Minibinder substitutions against a beta-lactamase hydrolase-like protein

The target was a beta-lactamase hydrolase-like protein from Alphaproteobacteria, possibly a single domain of it.

Target sequence: MTYSNITDTYAVSGQITPADLAGIKAAGFGTVICNRPDAENPPALQAEAMRAEAEAEGLAFVDNPFSHQSFSLDLVDRQTEALAAADGPVFAYCASGNRCSVLWAMGRVKSGEMTPEAAINSAAEAGYDLSGLKMQLSALAPG

Starting binder, 65 residues: MLTEEELEELQKELFKIMKSLGFSTEEIMSYLLYGYFNDDDDYDEEKYSKYLISLKKKFKKKKEK

Computed backbone of the complex, before any changes:
Amino acid sequence: MTYSNITDTYAVSGQITPADLAGIKAAGFGTVICNRPDAENPPALQAEAMRAEAEAEGLAFVDNPFSHQSFSLDLVDRQTEALAAADGPVFAYCASGNRCSVLWAMGRVKSGEMTPEAAINSAAEAGYDLSGLKMQLSALAPG
Amino acid sequence: MLTEEELEELQKELFKIMKSLGFSTEEIMSYLLYGYFNDDDDYDEEKYSKYLISLKKKFKKKKEK
């Protein structure tokens, strides 16, 4: 399976399967974040099934579902909290990795750790175009 | 298809209009993100630009009432 490193400690991916989790652990990740709502997945790929398999591999598992219809800043804060609590690199997935990248970028800009431009550039190097969110990222920046 | 600068200005105008109508910042961001992802969870700039233009027309008409 393939994934994209946005930073040395944060990777994003499209949908994974239970079979991918051993490889994710072996690659050095300690935490998996699911950003895909259960409504988008068959039962075997839903969050509680994935959590069971992730924990069996020794991965911490965080469920933070981002629906296109129900964005809130709580999603951004929960993603940031998971990153702060993680021991080691974090692997986040949704349908394509785009929602994972958005939550990451919003969190980094909201915290003041990155400018909107830096977050967009970091995501772009990983293959995720967040340029359409520049105004929204700027609105979250401390200041 | 809008340039990056035109897209940014359209979003700023939408924020201004929606704030004047009483929407919270979070509500505005939710509206702006709704059309950001296409059905394949990808960003489609042309589709997003059309969505924002349509959204601006909707709320500008409400403000004028």
């Amino acid at each position: 399976m393939t994934y994209s490193n946005i930073t040395d400690t944060y990777a994003v991916s499209g949908q994974i399967t239970p079979a991918d989790l051993a490889g994710i652990k072996a690659a050095g990740f300690g935490t998996v974040i699911c950003n895909r709502p259960d409504a988008e997945n068959p039962p075997a790929l839903q969050a509680e099934a994935m959590r069971a398999e992730a924990e069996a591999e020794g991965l911490a598992f965080v469920d933070n579902p981002f629906s296109h219809q129900s964005f809130s800043l709580d999603l951004v804060d929960r993603q940031t909290e998971a990153l702060a609590a993680a021991d080691g690199p974090v692997f986040a997935y949704c349908a394509s990795g785009n929602r994972c990248s958005v939550l990451w970028a919003m969190g980094r800009v909201k915290s003041g750790e990155m400018t909107p431009e830096a977050a967009i550039n970091s995501a772009a190097e990983a293959g995720y175009d967040l340029s359409g969110l520049k105004m929204q990222l700027s609105a979250l920046a401390p200041g | 298809m809008l340039t990056e600068e035109e897209l940014e200005e359209l979003q700023k105008e939408l924020f201004k209009i929606m704030k004047s109508l009483g929407f919270s910042t979070e509500e505005i961001m939710s509206y702006l993100l709704y059309g950001y992802f296409n059905d394949d969870d990808d960003y489609d700039e042309e589709k997003y630009s059309k969505y924002l233009i349509s959204l601006k027309k909707k709320f500008k008409k409400k403000k004028e009432k």

The site on the target included a stretch from F66 to D74, a loop and helix from C94 to M106, and another loop and helix from D129 to L140. The binder met it with three helices and a loop. Plausible as they may look, all the structures and binding effects here were computed, and none was measured. Each round made one substitution in the binder and was compared with the baseline, the best design up to that point.

1. Y36F removed the hydroxyl from a helix 2 tyrosine that hydrogen-bonded to the backbone of target D129 and lay against G132 and L133. Binding-wise, the variant was predicted to be improved, and it became the baseline. The phenylalanine kept the G132 and L133 contacts and added L130, while binder L33 reached target F66. A plain ring probably settled better on this largely nonpolar patch, outweighing the lost hydrogen bond.

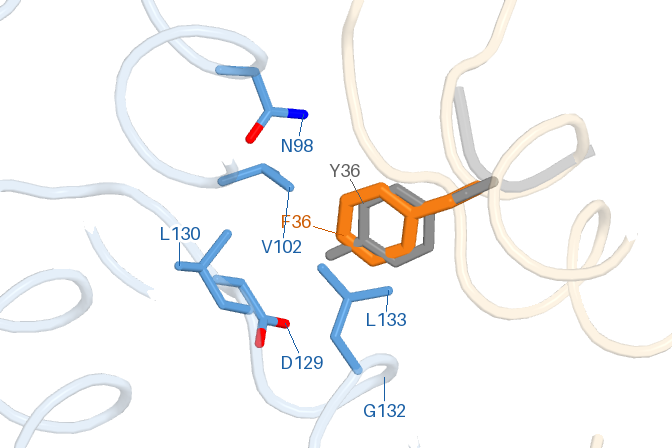
Y36F near target D129, L130, G132 and L133, with the old side chain in gray, the new one in orange and target residues in blue, as in every close-up. In every panel, a dashed line is a polar contact in that particular model; the discussion ignores those that don't recur across predictions.

2. F37A cut back the loop phenylalanine that nestled among target F66, H68, N98, R99 and V102. Applied to this binder, it was predicted to be highly detrimental to binding and was discarded. The variant could not be placed on the target with confidence, so its contacts were unknown. A methyl group presumably left most of the pocket empty.

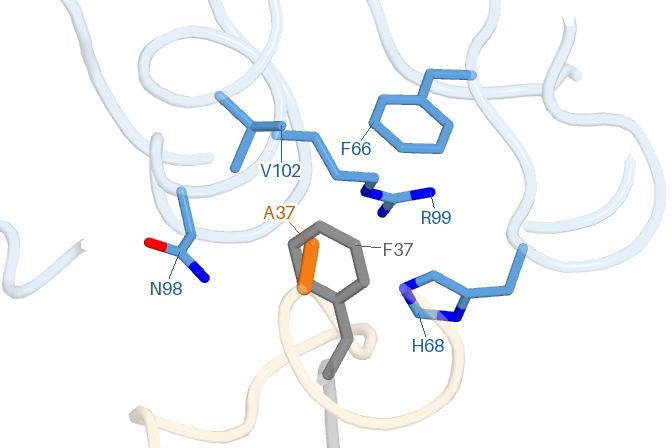
F37A with target F66, H68, N98, R99 and V102.

3. E26D shortened a helix 2 glutamate that rested on target S72 and L73 and hydrogen-bonded to the L73 backbone. Computed binding was essentially unaltered, so the baseline kept glutamate. Aspartate gave up the packing but preserved the hydrogen bond, and binder Q11 gained one to target Q136. The carboxylate seemed to matter more than the length of the side chain.

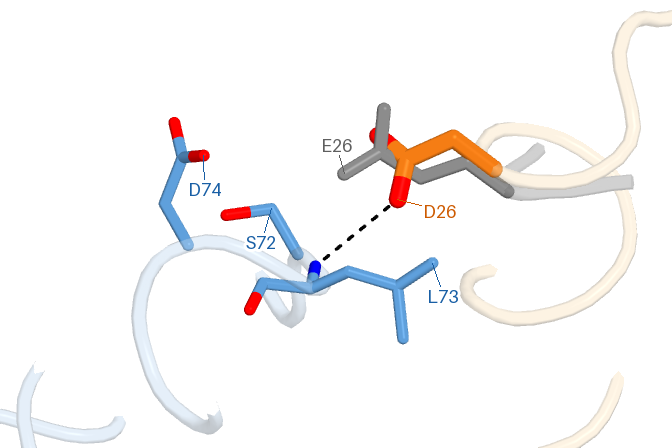
E26D beside target S72, L73 and D74.

4. F37M put a flexible, sulfur-containing chain in place of the ring held by target F66, H68, N98, R99 and V102. The predicted verdict for binding was severe impairment, and F37 stayed. Methionine touched the same residues, although binder L33 lost target F66, so the contacts alone hardly explained the drop. The pocket may have needed the flat, rigid face of a ring.

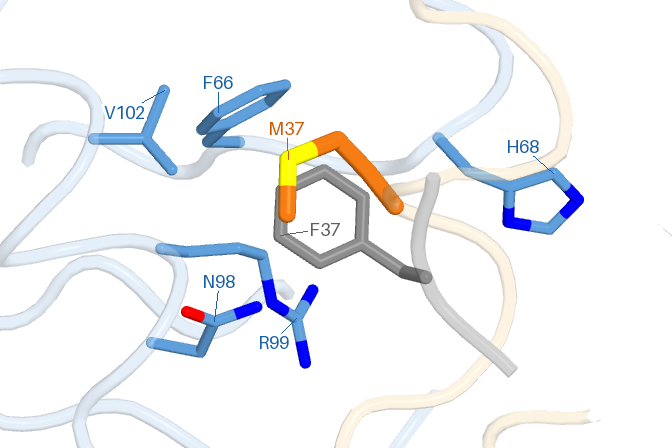
F37M among target F66, H68, N98, R99 and V102.

5. F36I exchanged the ring lying over target L130, G132 and L133 for a beta-branched side chain. Binding-wise, the variant was modelled as greatly impaired and was dropped. Isoleucine held only L133. Binder L33 and F37 both lost target F66, and new hydrogen bonds from binder Q11 and E26 did not compensate. Hydrophobicity without the breadth of a ring was apparently not enough.

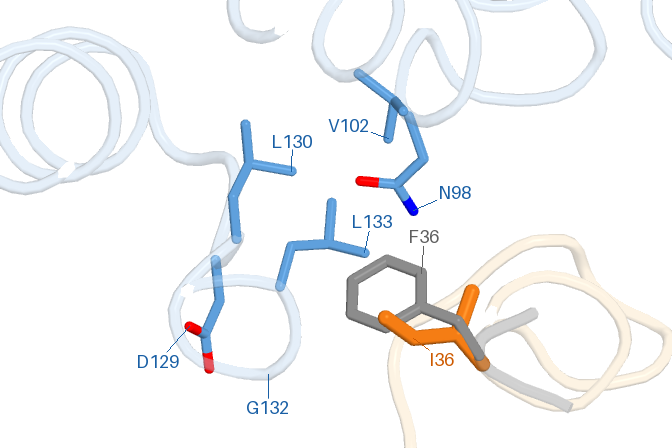
F36I near target L130, G132 and L133.

6. L7Y enlarged a helix 1 leucine that only grazed target G132. It was predicted to be detrimental to binding, and leucine was retained. Tyrosine did make firmer contact with G132, so the interface offered no clear reason for the result. Leucine may have served the binder's own helix or core better.

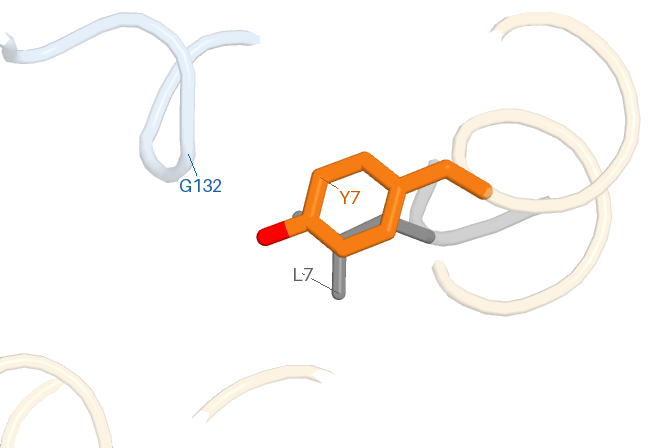
L7Y next to target G132.

7. S30A took the hydroxyl off a helix 2 serine at the fringe of target F71. The computed result was tighter binding, and the substitution joined the baseline. Alanine also touched F71 only lightly, so no new contact accounted for the gain. Its stronger helix preference and nonpolar surface beside an aromatic ring were possible reasons.

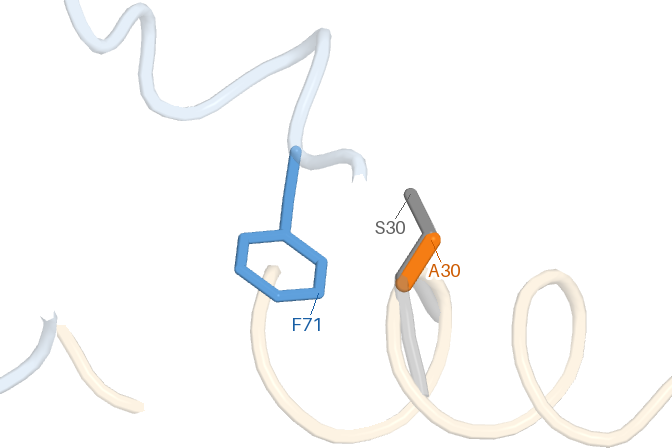
S30A beside target F71.

8. F37L placed a branched aliphatic side chain where the ring met target F66, H68, N98, R99 and V102. With it introduced, the predicted verdict was a large impairment, and the baseline stood. Leucine packed only against F66, with a backbone hydrogen bond to H68, and binder E26 slipped off target S72. Together with alanine and methionine, this suggested that the pocket wanted both the size and the shape of phenylalanine.

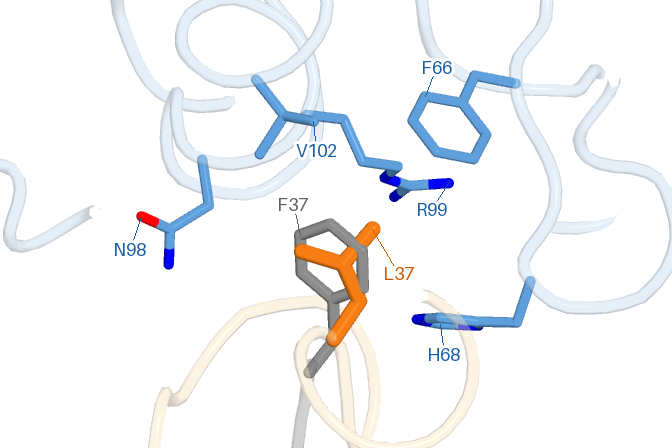
F37L with target F66, H68, N98, R99 and V102.

9. Y48F removed the hydroxyl from a helix 3 tyrosine that hydrogen-bonded to target Q136. Binding-wise, this variant was predicted to be improved, and it was carried forward. The ring now leaned on target G132; elsewhere, binder D41 gained packing against target H68 and binder L33 lost F66. As at position 36, nonpolar contact near G132 appeared to be worth more than a tyrosine hydrogen bond.

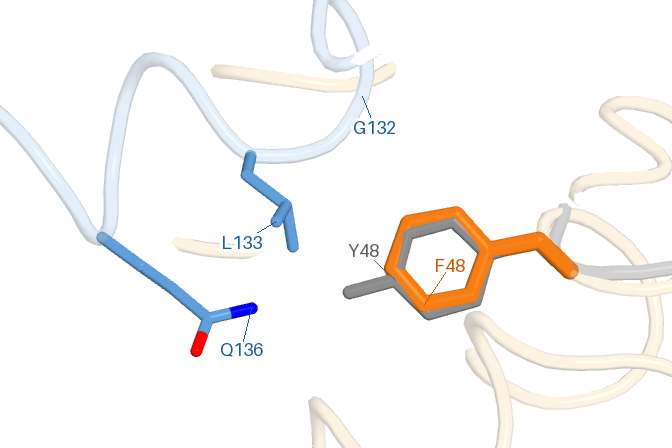
Y48F near target G132, L133 and Q136.

10. E8F replaced a helix 1 glutamate that lay against target M135. Applied to this binder, it was predicted to be beneficial for binding and entered the baseline. Phenylalanine kept M135 and extended to K134. The ring likely covered the methionine and the aliphatic part of the lysine better than a charged side chain could.

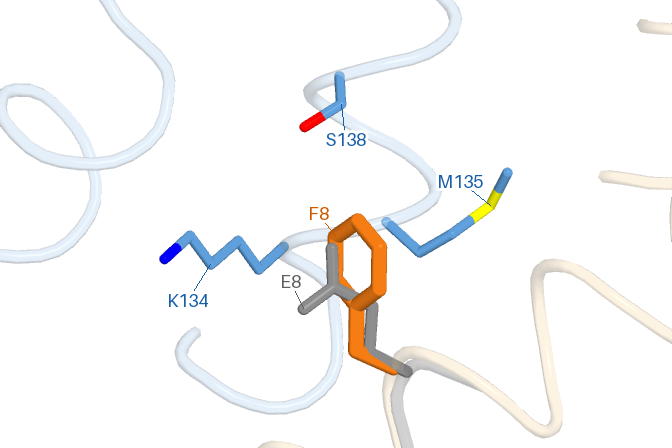
E8F with target K134, M135 and S138.

11. F36I was tried again, on a baseline that had since acquired S30A/Y48F/E8F, replacing the ring that spanned target L130, G132 and L133. Computed binding was much weaker, and F36 remained. Isoleucine again reached only L133, while binder F37 lost target F66 and binder L33 traded target L133 for Q136. The additions elsewhere evidently did not relieve the need for a ring here.

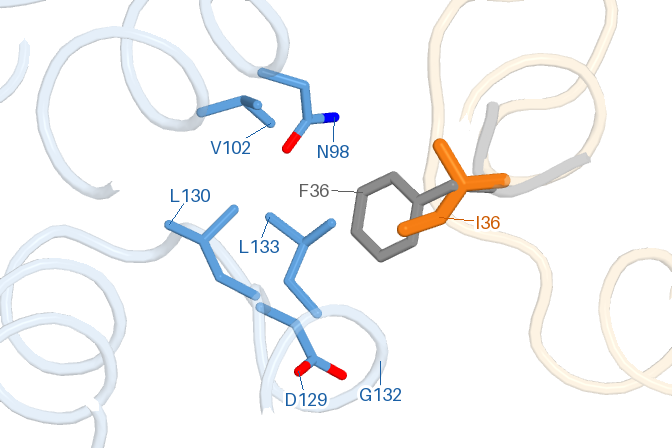
F36I on the later baseline, near target L130, G132 and L133.

12. L7H put a polar ring in place of the leucine that brushed target G132. The predicted verdict for binding was impairment, so L7 was kept. Histidine made no lasting contact with the target. Since tyrosine had gained contact and also fared worse, the cause may have lain within the binder, where leucine's shape and helix preference could have helped.

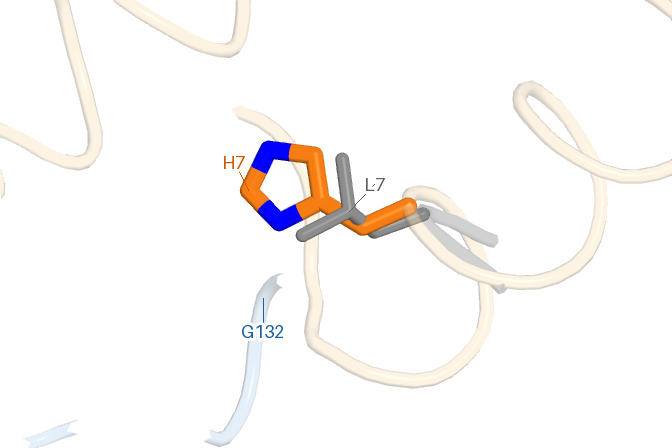
L7H next to target G132.

13. F36S swapped the ring covering target L130, G132 and L133 for a small polar side chain. Binding-wise, the variant was predicted to be severely impaired and was set aside. Serine scarcely reached L133. Binder D41 also lost its packing on target S96 and a hydrogen bond to that residue's backbone, and binder A30 left target F71. Removing the ring probably exposed the patch and loosened neighboring parts of the interface.

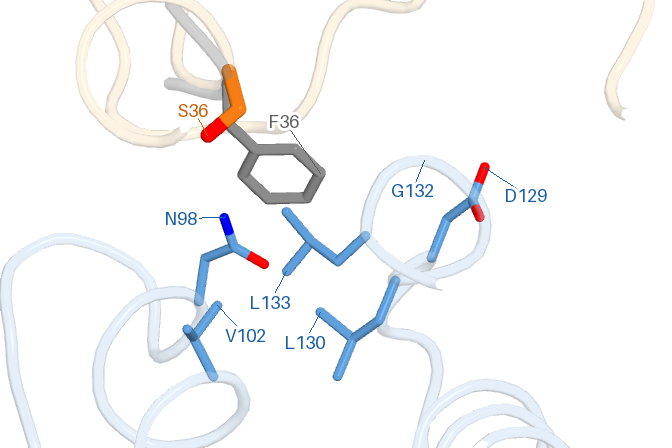
F36S near target L130, G132 and L133.

14. Y34L replaced a helix 2 tyrosine that rested against target Q69. It was predicted to be about neutral for binding, and the baseline kept tyrosine. Leucine made the same contact, which suggested that this position needed neither the ring nor the hydroxyl.

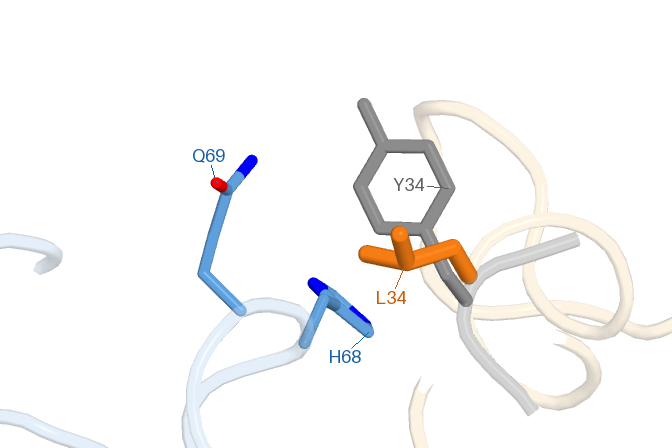
Y34L beside target H68 and Q69.

15. F8V shrank the helix 1 ring that lay across target K134 and M135. Computed binding was weaker, and F8 stayed. Valine touched only M135, as the original glutamate had. The advantage of phenylalanine therefore seemed to lie in its reach and surface area as well as its lack of charge.

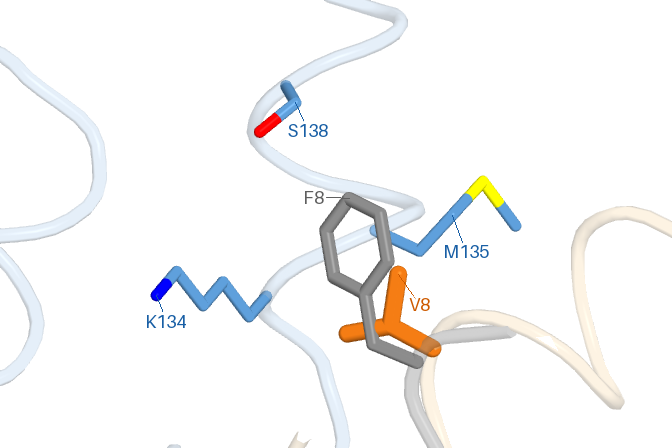
F8V with target K134, M135 and S138.

16. M29S shortened a helix 2 methionine that sat among target F71, M106 and L140. With it introduced, the predicted verdict was impairment, and methionine was retained. Serine made only glancing contact with F71 and Q136, although binder L33 gained target V102. A short polar side chain likely left this hydrophobic hollow unfilled.

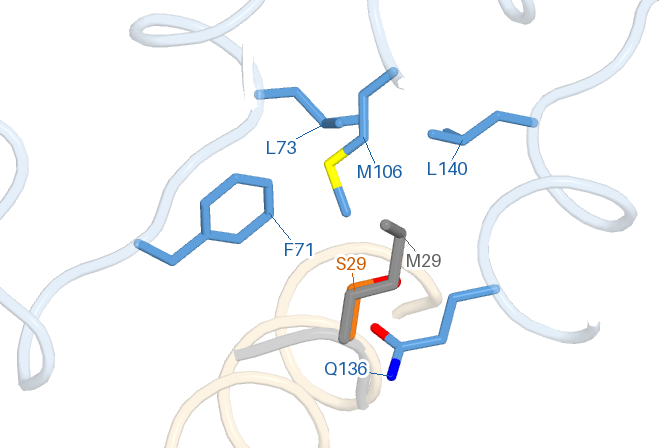
M29S among target F71, M106, Q136 and L140.

17. E26F put a ring in place of the glutamate that contacted target S72 and L73 and hydrogen-bonded to the L73 backbone. Binding-wise, the variant was modelled as impaired and was not adopted. Phenylalanine lay against L73 but lost S72 and the hydrogen bond. Aspartate had kept that bond at no evident cost, so its loss was the likelier cause.

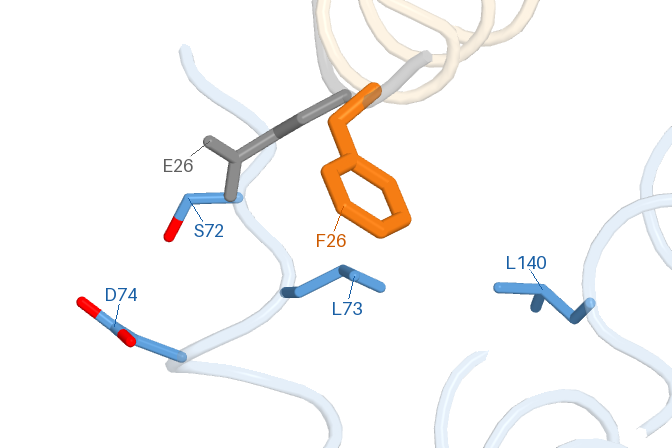
E26F beside target S72, L73, D74 and L140.

The best design was the baseline reached in round 10, carrying E8F/S30A/Y36F/Y48F. It was predicted to bind far better than the starting binder, and its interface was modelled with confidence.

Final sequence: MLTEEELFELQKELFKIMKSLGFSTEEIMAYLLYGFFNDDDDYDEEKFSKYLISLKKKFKKKKEK

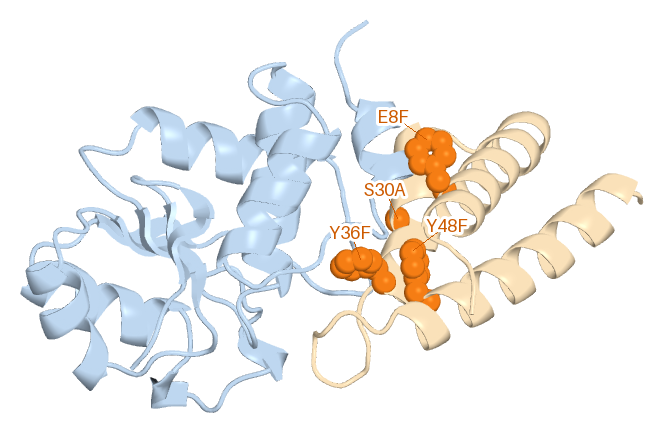
The final complex, with the target in pale blue, the binder in pale orange and the side chains that differ from the start as orange spheres.

For this target, the predictions favored a mostly nonpolar interface built on two binder phenylalanines: F37 in the pocket formed by target F66, H68, N98, R99 and V102, and F36 across target L130, G132 and L133. Every non-aromatic replacement tried at either position carried a large predicted cost. They also favored phenylalanine at 48 against target G132 and at 8 over target K134 and M135, a long hydrophobic side chain at 29, alanine at 30, and a carboxylate at 26 for the target L73 backbone. Binder D41 formed hydrogen bonds around target S96 and a salt bridge with R99, and binder L33 met target F71, M106 and L133, but neither was varied. Position 34 accepted tyrosine or leucine. The choices to avoid, as predicted, were tyrosine in place of phenylalanine at 36 and 48, small side chains at 8 and 29, phenylalanine at 26, and tyrosine or histidine in place of L7.